Q: Which surface of the target does the binder cover? The target is a KANL3/Tex30 alpha/beta hydrolase-like domain-containing protein from Acidobacteriota, paired with a 65-residue minibinder.

Target: MQSSSDTSPLRTIETLRGPAGRLEALLNAGQPDAPYAALVCHPHPLGGGTMHNKVVYHTAKAFQSLGLPVLRFNFRGTGLSEGEHDHGRGEQDDVRAALDWLQNEFSRPILFAGFSFGSFVGLRVCCGDARVRGLVGLGLPVHAEGRDYSYEFLRECPQPKLFISGTRDQYGPQEQVTAVIANAKPPAELVWIEDADHFFVGKLDQVRDAIAEWTNANFF

Starting binder: REERDLRAFGKMFAEFFKSSPSPSDLTEDDLEDLRDILREFFIARGYNDEEIERAYREFLRIIFR

Predicted starting complex, target first:
């Protein structure tokens, strides 16, 4: 009997709590002997971001296709999660809570992926966390709404890293994203999705396949 | 309860497909994603398979009139 996959491939998690309170969460069941667990973080809630975001959904499916259990959760103040949006500061503690939960549940190293805001927040936390063995950044924002996003922490980030961005992403122009990744500590791979916008409209199959292929090549 | 959750899904759906609010702009792949994501949303809210299938049919009826 498989403990996490035998009644439903997807279940709600009632026990994820951060400093702001309960965080709404979903777990895709994985294989009982999966060598990793996965965490996927959602984009900015002001842009309608939740754990049900289409990019987040396809990212979870990529990890699920490799047999990994996958945790998705709503940051504080999103959906049914308690607390209030904290502009990327308190959300880092929400990521830490999710990592703690995964470690307690599965006792395995973790692969992280995040989309947009979720990549910014989650990469910052996960680079400093030895439990996380691989990182995926999707639609990495460089500037949006007059804010510049700093990725200086990537210079010291030892984990294998995959970055996927669209060539028409206005928040992560090709030249600027290339420069950010060029300063990241190797190994780091940058994959461009031709003619894709920030949300990868019409291109999510390519994104999903790139995640699965990279993950398989590096961790299986 | 079901009607409220369906309305909440509709708001999320509109934000999710920002540049494509019209049902006529949805591709077959979009509809497959819609079905799957709607299912996950309603599973998260405690619905069973029969309730989810009903919610999906009602949602399609609303957006495609």
């Amino acid at each position: 009997m498989q403990s996490s996959s035998d009644t439903s491939p997807l279940r709600t998690i009632e026990t994820l709590r951060g400093p702001a309170g309960r965080l709404e969460a979903l777990l895709n069941a994985g294989q009982p002997d999966a060598p990793y667990a996965a965490l996927v973080c959602h984009p900015h809630p002001l842009g309608g971001g939740t754990m049900h975001n289409k990019v987040v959904y396809h990212t979870a499916k990529a990890f699920q296709s490799l047999g990994l259990p996958v945790l998705r959760f709503n940051f504080r103040g999103t959906g049914l999660s308690e607390g209030e949006h904290d502009h990327g500061r308190g959300e880092q503690d929400d990521v830490r809570a999710a990592l703690d939960w995964l470690q307690n549940e599965f006792s395995r190293p973790i692969l992280f992926a995040g989309f947009s805001f979720g990549s910014f927040v989650g990469l910052r936390v996960c680079c400093g966390d030895a439990r996380v063995r691989g990182l995926v950044g999707l639609g990495l924002p460089v500037h949006a709404e007059g804010r510049d996003y700093s990725y200086e922490f990537l210079r010291e980030c030892p984990q294998p890293k995959l970055f996927i961005s669209g060539t028409r992403d206005q928040y992560g122009p090709q030249e600027q994203v290339t420069a950010v990744i060029a300063n990241a500590k190797p190994p780091a791979e940058l994959v461009w999705i031709e003619d894709a916008d920030h949300f990868f409209v019409g291109k999510l199959d390519q994104v999903r396949d790139a995640i699965a292929e990279w993950t398989n090549a590096n961790f299986f | 309860r079901e009607e409220r959750d369906l309305r909440a899904f509709g708001k999320m759906f509109a934000e999710f497909f920002k540049s494509s609010p019209s049902p006529s702009d949805l591709t077959e792949d979009d509809l497959e994603d819609l079905r799957d994501i709607l299912r996950e949303f309603f599973i998260a809210r405690g619905y069973n398979d029969e309730e989810i299938e009903r919610a999906y049919r009602e949602f399609l009826r609303i957006i495609f009139r």

A: It covers a loop running from Gly47 to Asn53, a helix bearing Lys54, Tyr57 and His58, and strands presenting Leu10, Leu26 and Arg72. All structures and effects on binding here are computed predictions, not laboratory measurements. Each step is compared with the reference, the best design so far.

Q: What does F17Y+F41L do to the starting binder?

A: It is predicted to destabilize the complex. Binder Phe17 rests against target Lys54, whereas Tyr17 finds no lasting partner. Leu41 still meets target His52, but packing against target Gly48, His58 and Leu10 is lost elsewhere. Either edit could be responsible.

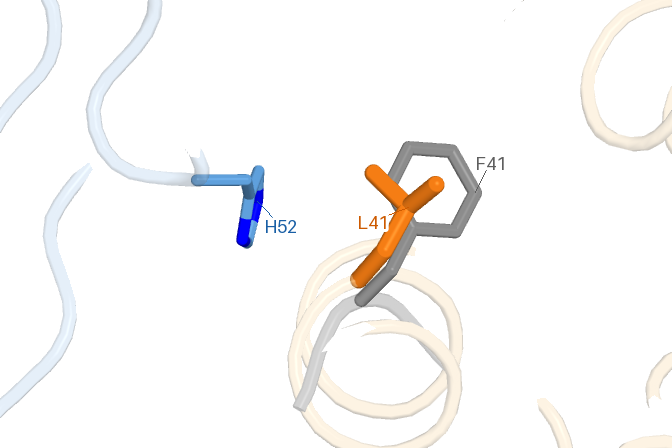
F41L beside target His52, with the old side chain gray, the new one orange and target residues blue. Each close-up shows one of several predicted models, with close polar atoms joined by dashes; the text counts only contacts that most of the models share.

Q: And E40L, in the second helix?

A: This is predicted to destabilize the complex severely. Binder Glu40 lies against target Leu10 and Tyr57 and forms a salt bridge with Arg72. With leucine, the binder cannot be placed reliably, plausibly because a hydrocarbon cannot replace that charge pairing.

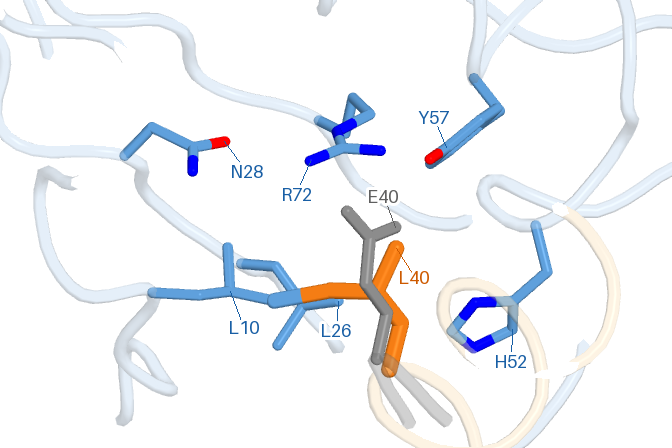
E40L among target Leu10, Tyr57 and Arg72.

Q: What about E40Q?

A: Strong destabilization is predicted again. Gln40 contacts target Leu10 and Leu26, but Tyr57 and the Arg72 bridge are gone. Glutamine has nearly the shape of glutamate, which suggests the negative charge matters.

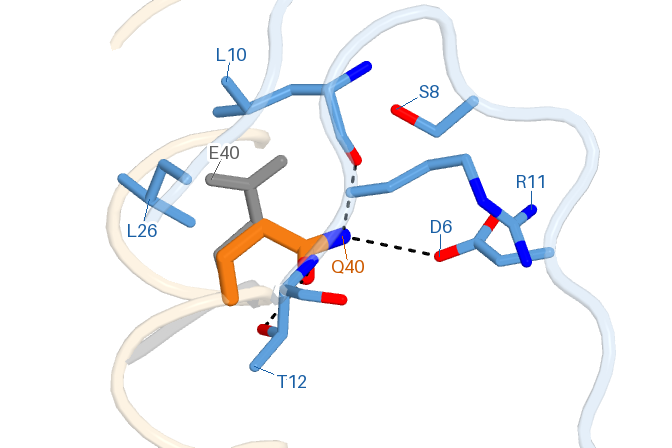
E40Q near target Leu10 and Leu26, with the old binder overlaid on the new pose.

Q: How does E15W+I37R fare?

A: The pair is predicted to destabilize the complex greatly, leaving no trustworthy arrangement. In the reference, binder Glu15 sits against target Gly48, and binder Ile37 against Lys54 and Tyr57. A bulky ring might crowd the loop, or arginine might put charge where hydrophobic packing belongs; this step cannot distinguish them.

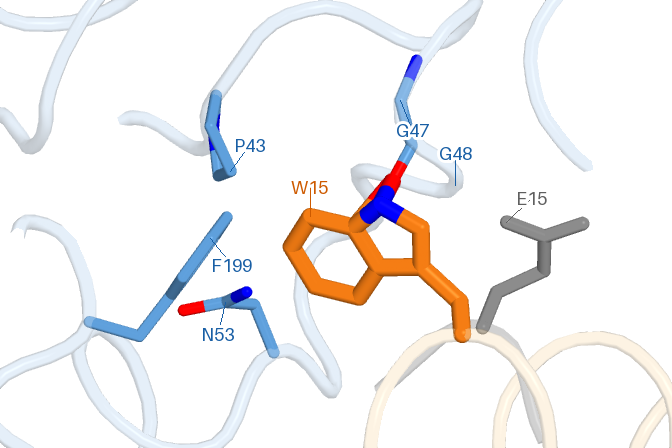
E15W beside target Gly47, Gly48 and Asn53.

Q: What follows from K18L+I43E?

A: The prediction is a destabilized complex. Lys18, in the binder's loop, grazes target Phe199, while Leu18 holds no contact. Binder Ile43 packs against target Leu10, which Glu43 hardly reaches, and packing with target Leu26 and Leu80 also disappears. A carboxylate may suit these leucines poorly, though neither edit is isolated.

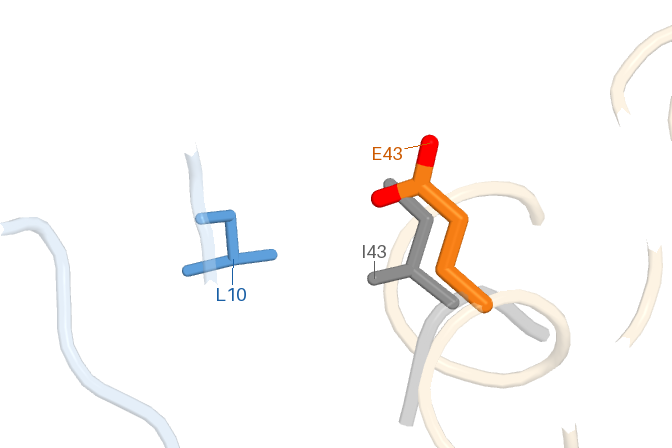
I43E beside target Leu10.

Q: And E40R+A44I?

A: Together they are predicted to destabilize the complex sharply, and the binder's position becomes uncertain. Arg40 puts positive charge where glutamate pairs with target Arg72. Isoleucine might also crowd target Leu26, the neighbor of binder Ala44, but losing Glu40 is damaging even alone.

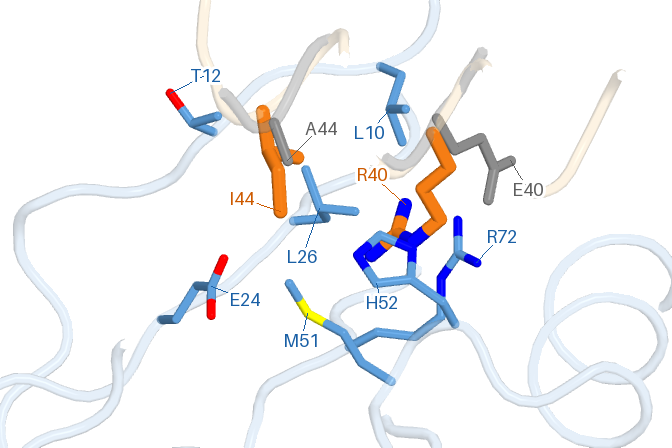
E40R+A44I overlaid on the earlier design's pose, near target Leu10, Leu26 and Arg72.

Q: What of F17R+E40K?

A: Here too the complex is predicted to be heavily destabilized, with no dependable placement. The edits put positive charges at sites that face target Lys54 and Arg72, so repulsion may compound the loss of the salt bridge.

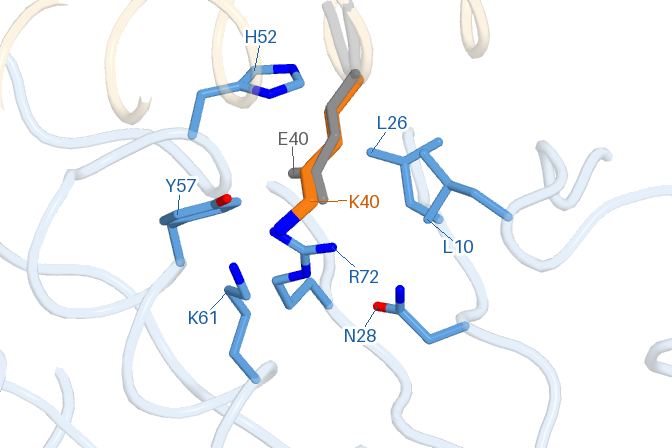
E40K overlaid on the earlier design's pose, near target Tyr57, Lys61 and Arg72.

Q: What does M12V do in the first helix?

A: It is predicted to stabilize the complex, and this design becomes the reference. Binder Met12 packs against target His52, while Val12 only skims Thr50 and His52. Meanwhile binder Glu15 gains packing and a hydrogen bond with target Asn53. The shorter side chain may let the helix settle against the target loop.

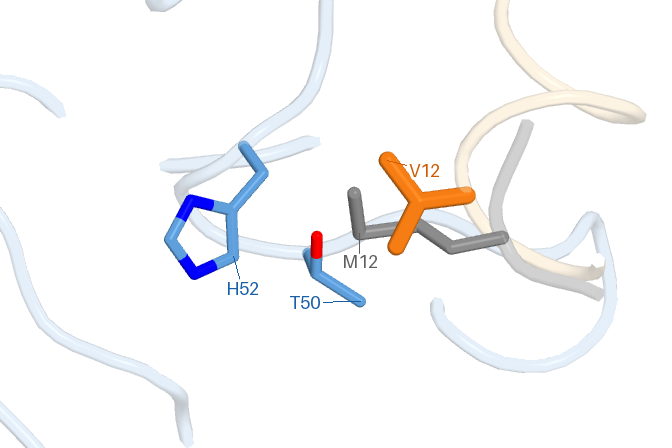
M12V beside target Thr50 and His52.

Q: And S19G, in the binder's loop?

A: Predicted stability is essentially unchanged, so the reference stays. Ser19 brushes target Asp197 and Val201, and Gly19 also brushes Phe199. Target Lys54 gains a backbone hydrogen bond with binder Phe16 but loses its salt bridge to binder Asp30, perhaps an even trade.

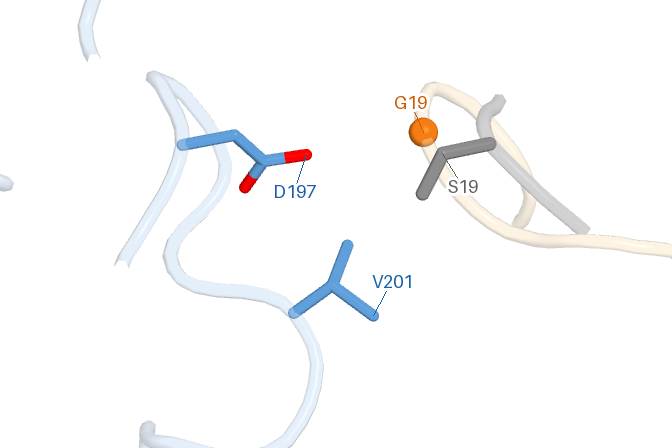
S19G near target Asp197 and Val201.

Q: How about E15D+F16L?

A: The predicted effect is neutral, and neither edit is kept. Asp15 retains the contact with target Gly48 and the hydrogen bond to Asn53, though it stops packing there. Leu16 meets target Asn53 as well as Lys54, phenylalanine's partner, while binder Ile37 loses Lys54.

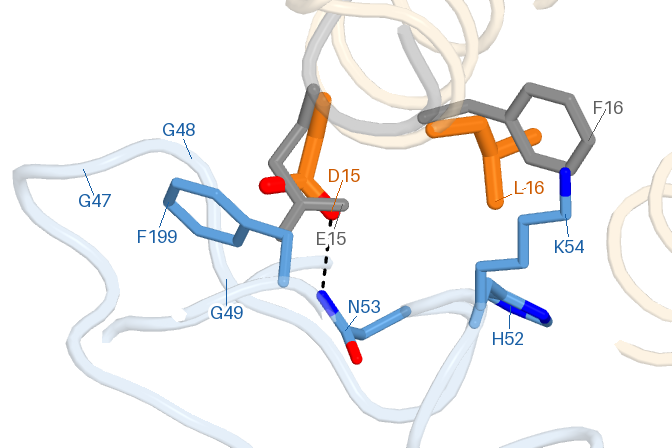
E15D+F16L beside target Gly48, Asn53 and Lys54.

Q: What happens with S19G+S20I?

A: This step is predicted to stabilize the complex, and both edits join M12V in the reference. Gly19 just reaches target Val201, and neither Ser20 nor Ile20 has a persistent partner. Binder Val12 gains packing with target His52, yet the Asp30 bridge and some packing with target Leu10 and Leu26 vanish. The contacts do not explain the gain. Since S19G alone is neutral, Ile20 seems to matter, possibly together with glycine.

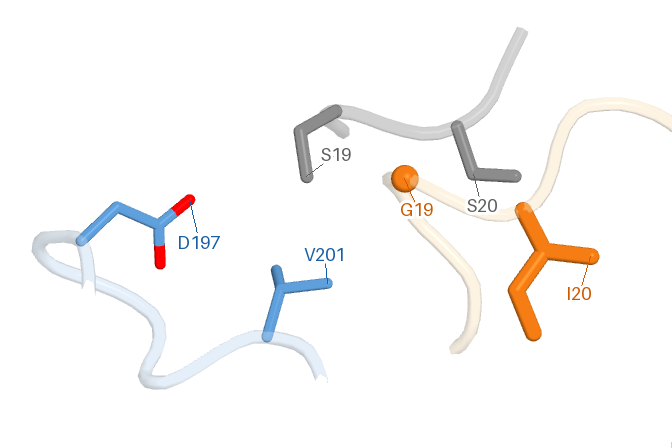
S19G+S20I near target Asp197 and Val201.

Q: And F16Q+K18I?

A: Destabilization of the complex is predicted. Binder Phe16 lies against target Asn53, Lys54 and Tyr57; Gln16 gives up Tyr57 while hydrogen bonding to the backbone of His52 and Lys54. Ile18 trades lysine's packing with target Phe199 for a faint touch of Val201. Binder Asp30 and Asp33 gain salt bridges to target Lys54, but binder Val12 and Glu15 lose packing. The added polar contacts apparently fail to compensate.

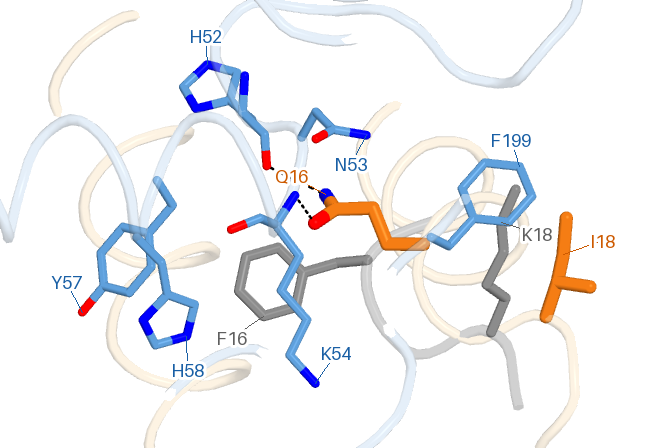
F16Q+K18I among target His52, Lys54, Tyr57 and Phe199.

Q: What does F17A+D33M give?

A: No appreciable change in stability is predicted, and the reference stands. Ala17 loses a marginal contact with target Lys54. Binder Asp33 touches target Tyr57 and hydrogen bonds to His58, whereas Met33 spreads across Lys54, Tyr57, His58 and Leu204. Broader packing may offset the missing bond.

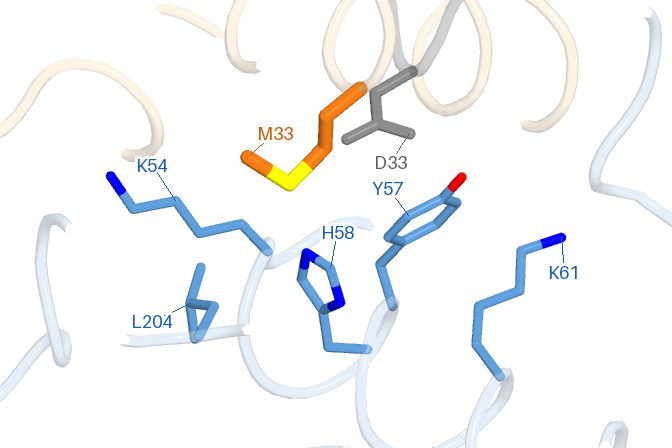
D33M among target Lys54, Tyr57, His58 and Leu204.

Q: And E15D alone?

A: It leaves predicted stability about level and is not carried forward. The shorter acid again keeps target Gly48 and the Asn53 hydrogen bond while losing the Asn53 packing. Gains elsewhere, including a bridge from binder Glu40 to target Lys61, bring no net benefit.

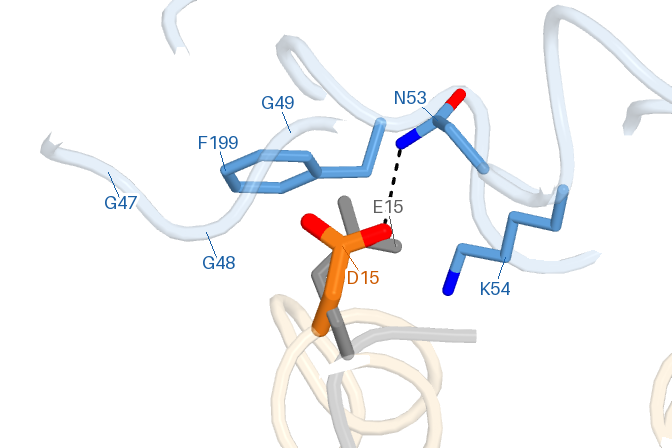
E15D beside target Gly48 and Asn53.

Q: How does F17M fare?

A: It is predicted to stabilize the complex and enters the reference. Binder Phe17 only grazes target Lys54 by now, and Met17 makes no consistent contact, so the contacts offer no explanation.

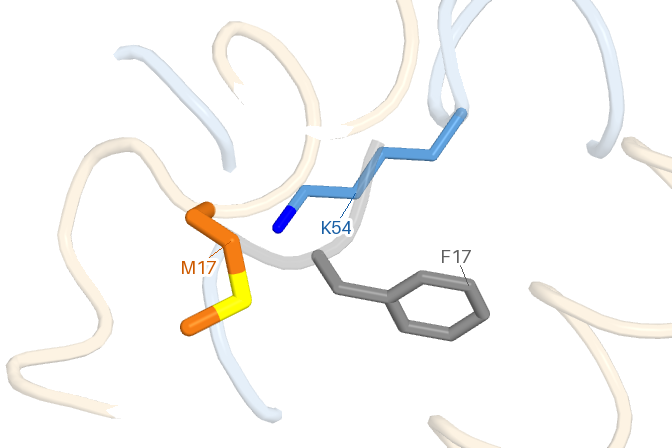
F17M near target Lys54.

Q: Which design is best overall?

A: The one carrying M12V+F17M+S19G+S20I, a combination predicted to stabilize the complex greatly relative to the start. In its confidently modelled interface, binder Ile20 now rests on target Val201, and binder Lys18 lies against Phe199 and hydrogen bonds to the Gly47 backbone.

Final binder: REERDLRAFGKVFAEFMKGIPSPSDLTEDDLEDLRDILREFFIARGYNDEEIERAYREFLRIIFR

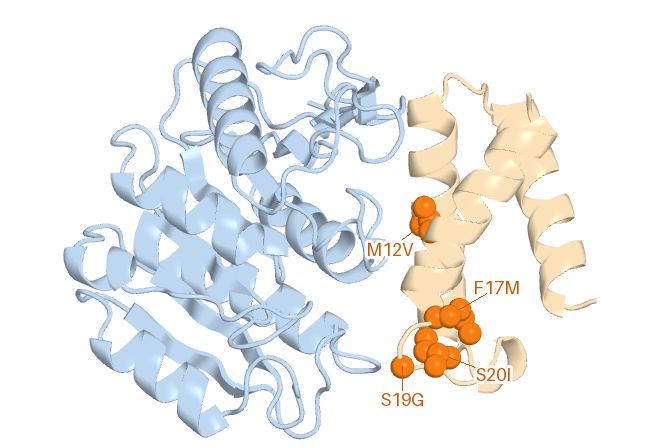
The whole final complex, with the target pale blue, the binder pale orange and side chains that differ from the start as orange spheres.

Q: So what does this target want from a binder?

A: Above all, the predictions favor glutamate at binder position 40, paired with target Arg72. The best design surrounds it with hydrophobic Ile37, Phe41, Ile43 and Ala44, covering target His52, Tyr57, Leu10 and Leu26, although edits to these come only in pairs. Binder Asp36 and Arg45, never varied, add polar links to target Tyr57 and Glu24.

Elsewhere in the binder, the predictions favor valine at 12, either acid at 15 to bond with target Asn53, a hydrophobic residue at 16, methionine at 17, probably lysine at 18, and Gly19 with Ile20. They disfavor neutral or positive replacements at 40 and, less certainly, exchanging hydrophobic packing at 16, 37 or 43 for polar or charged side chains.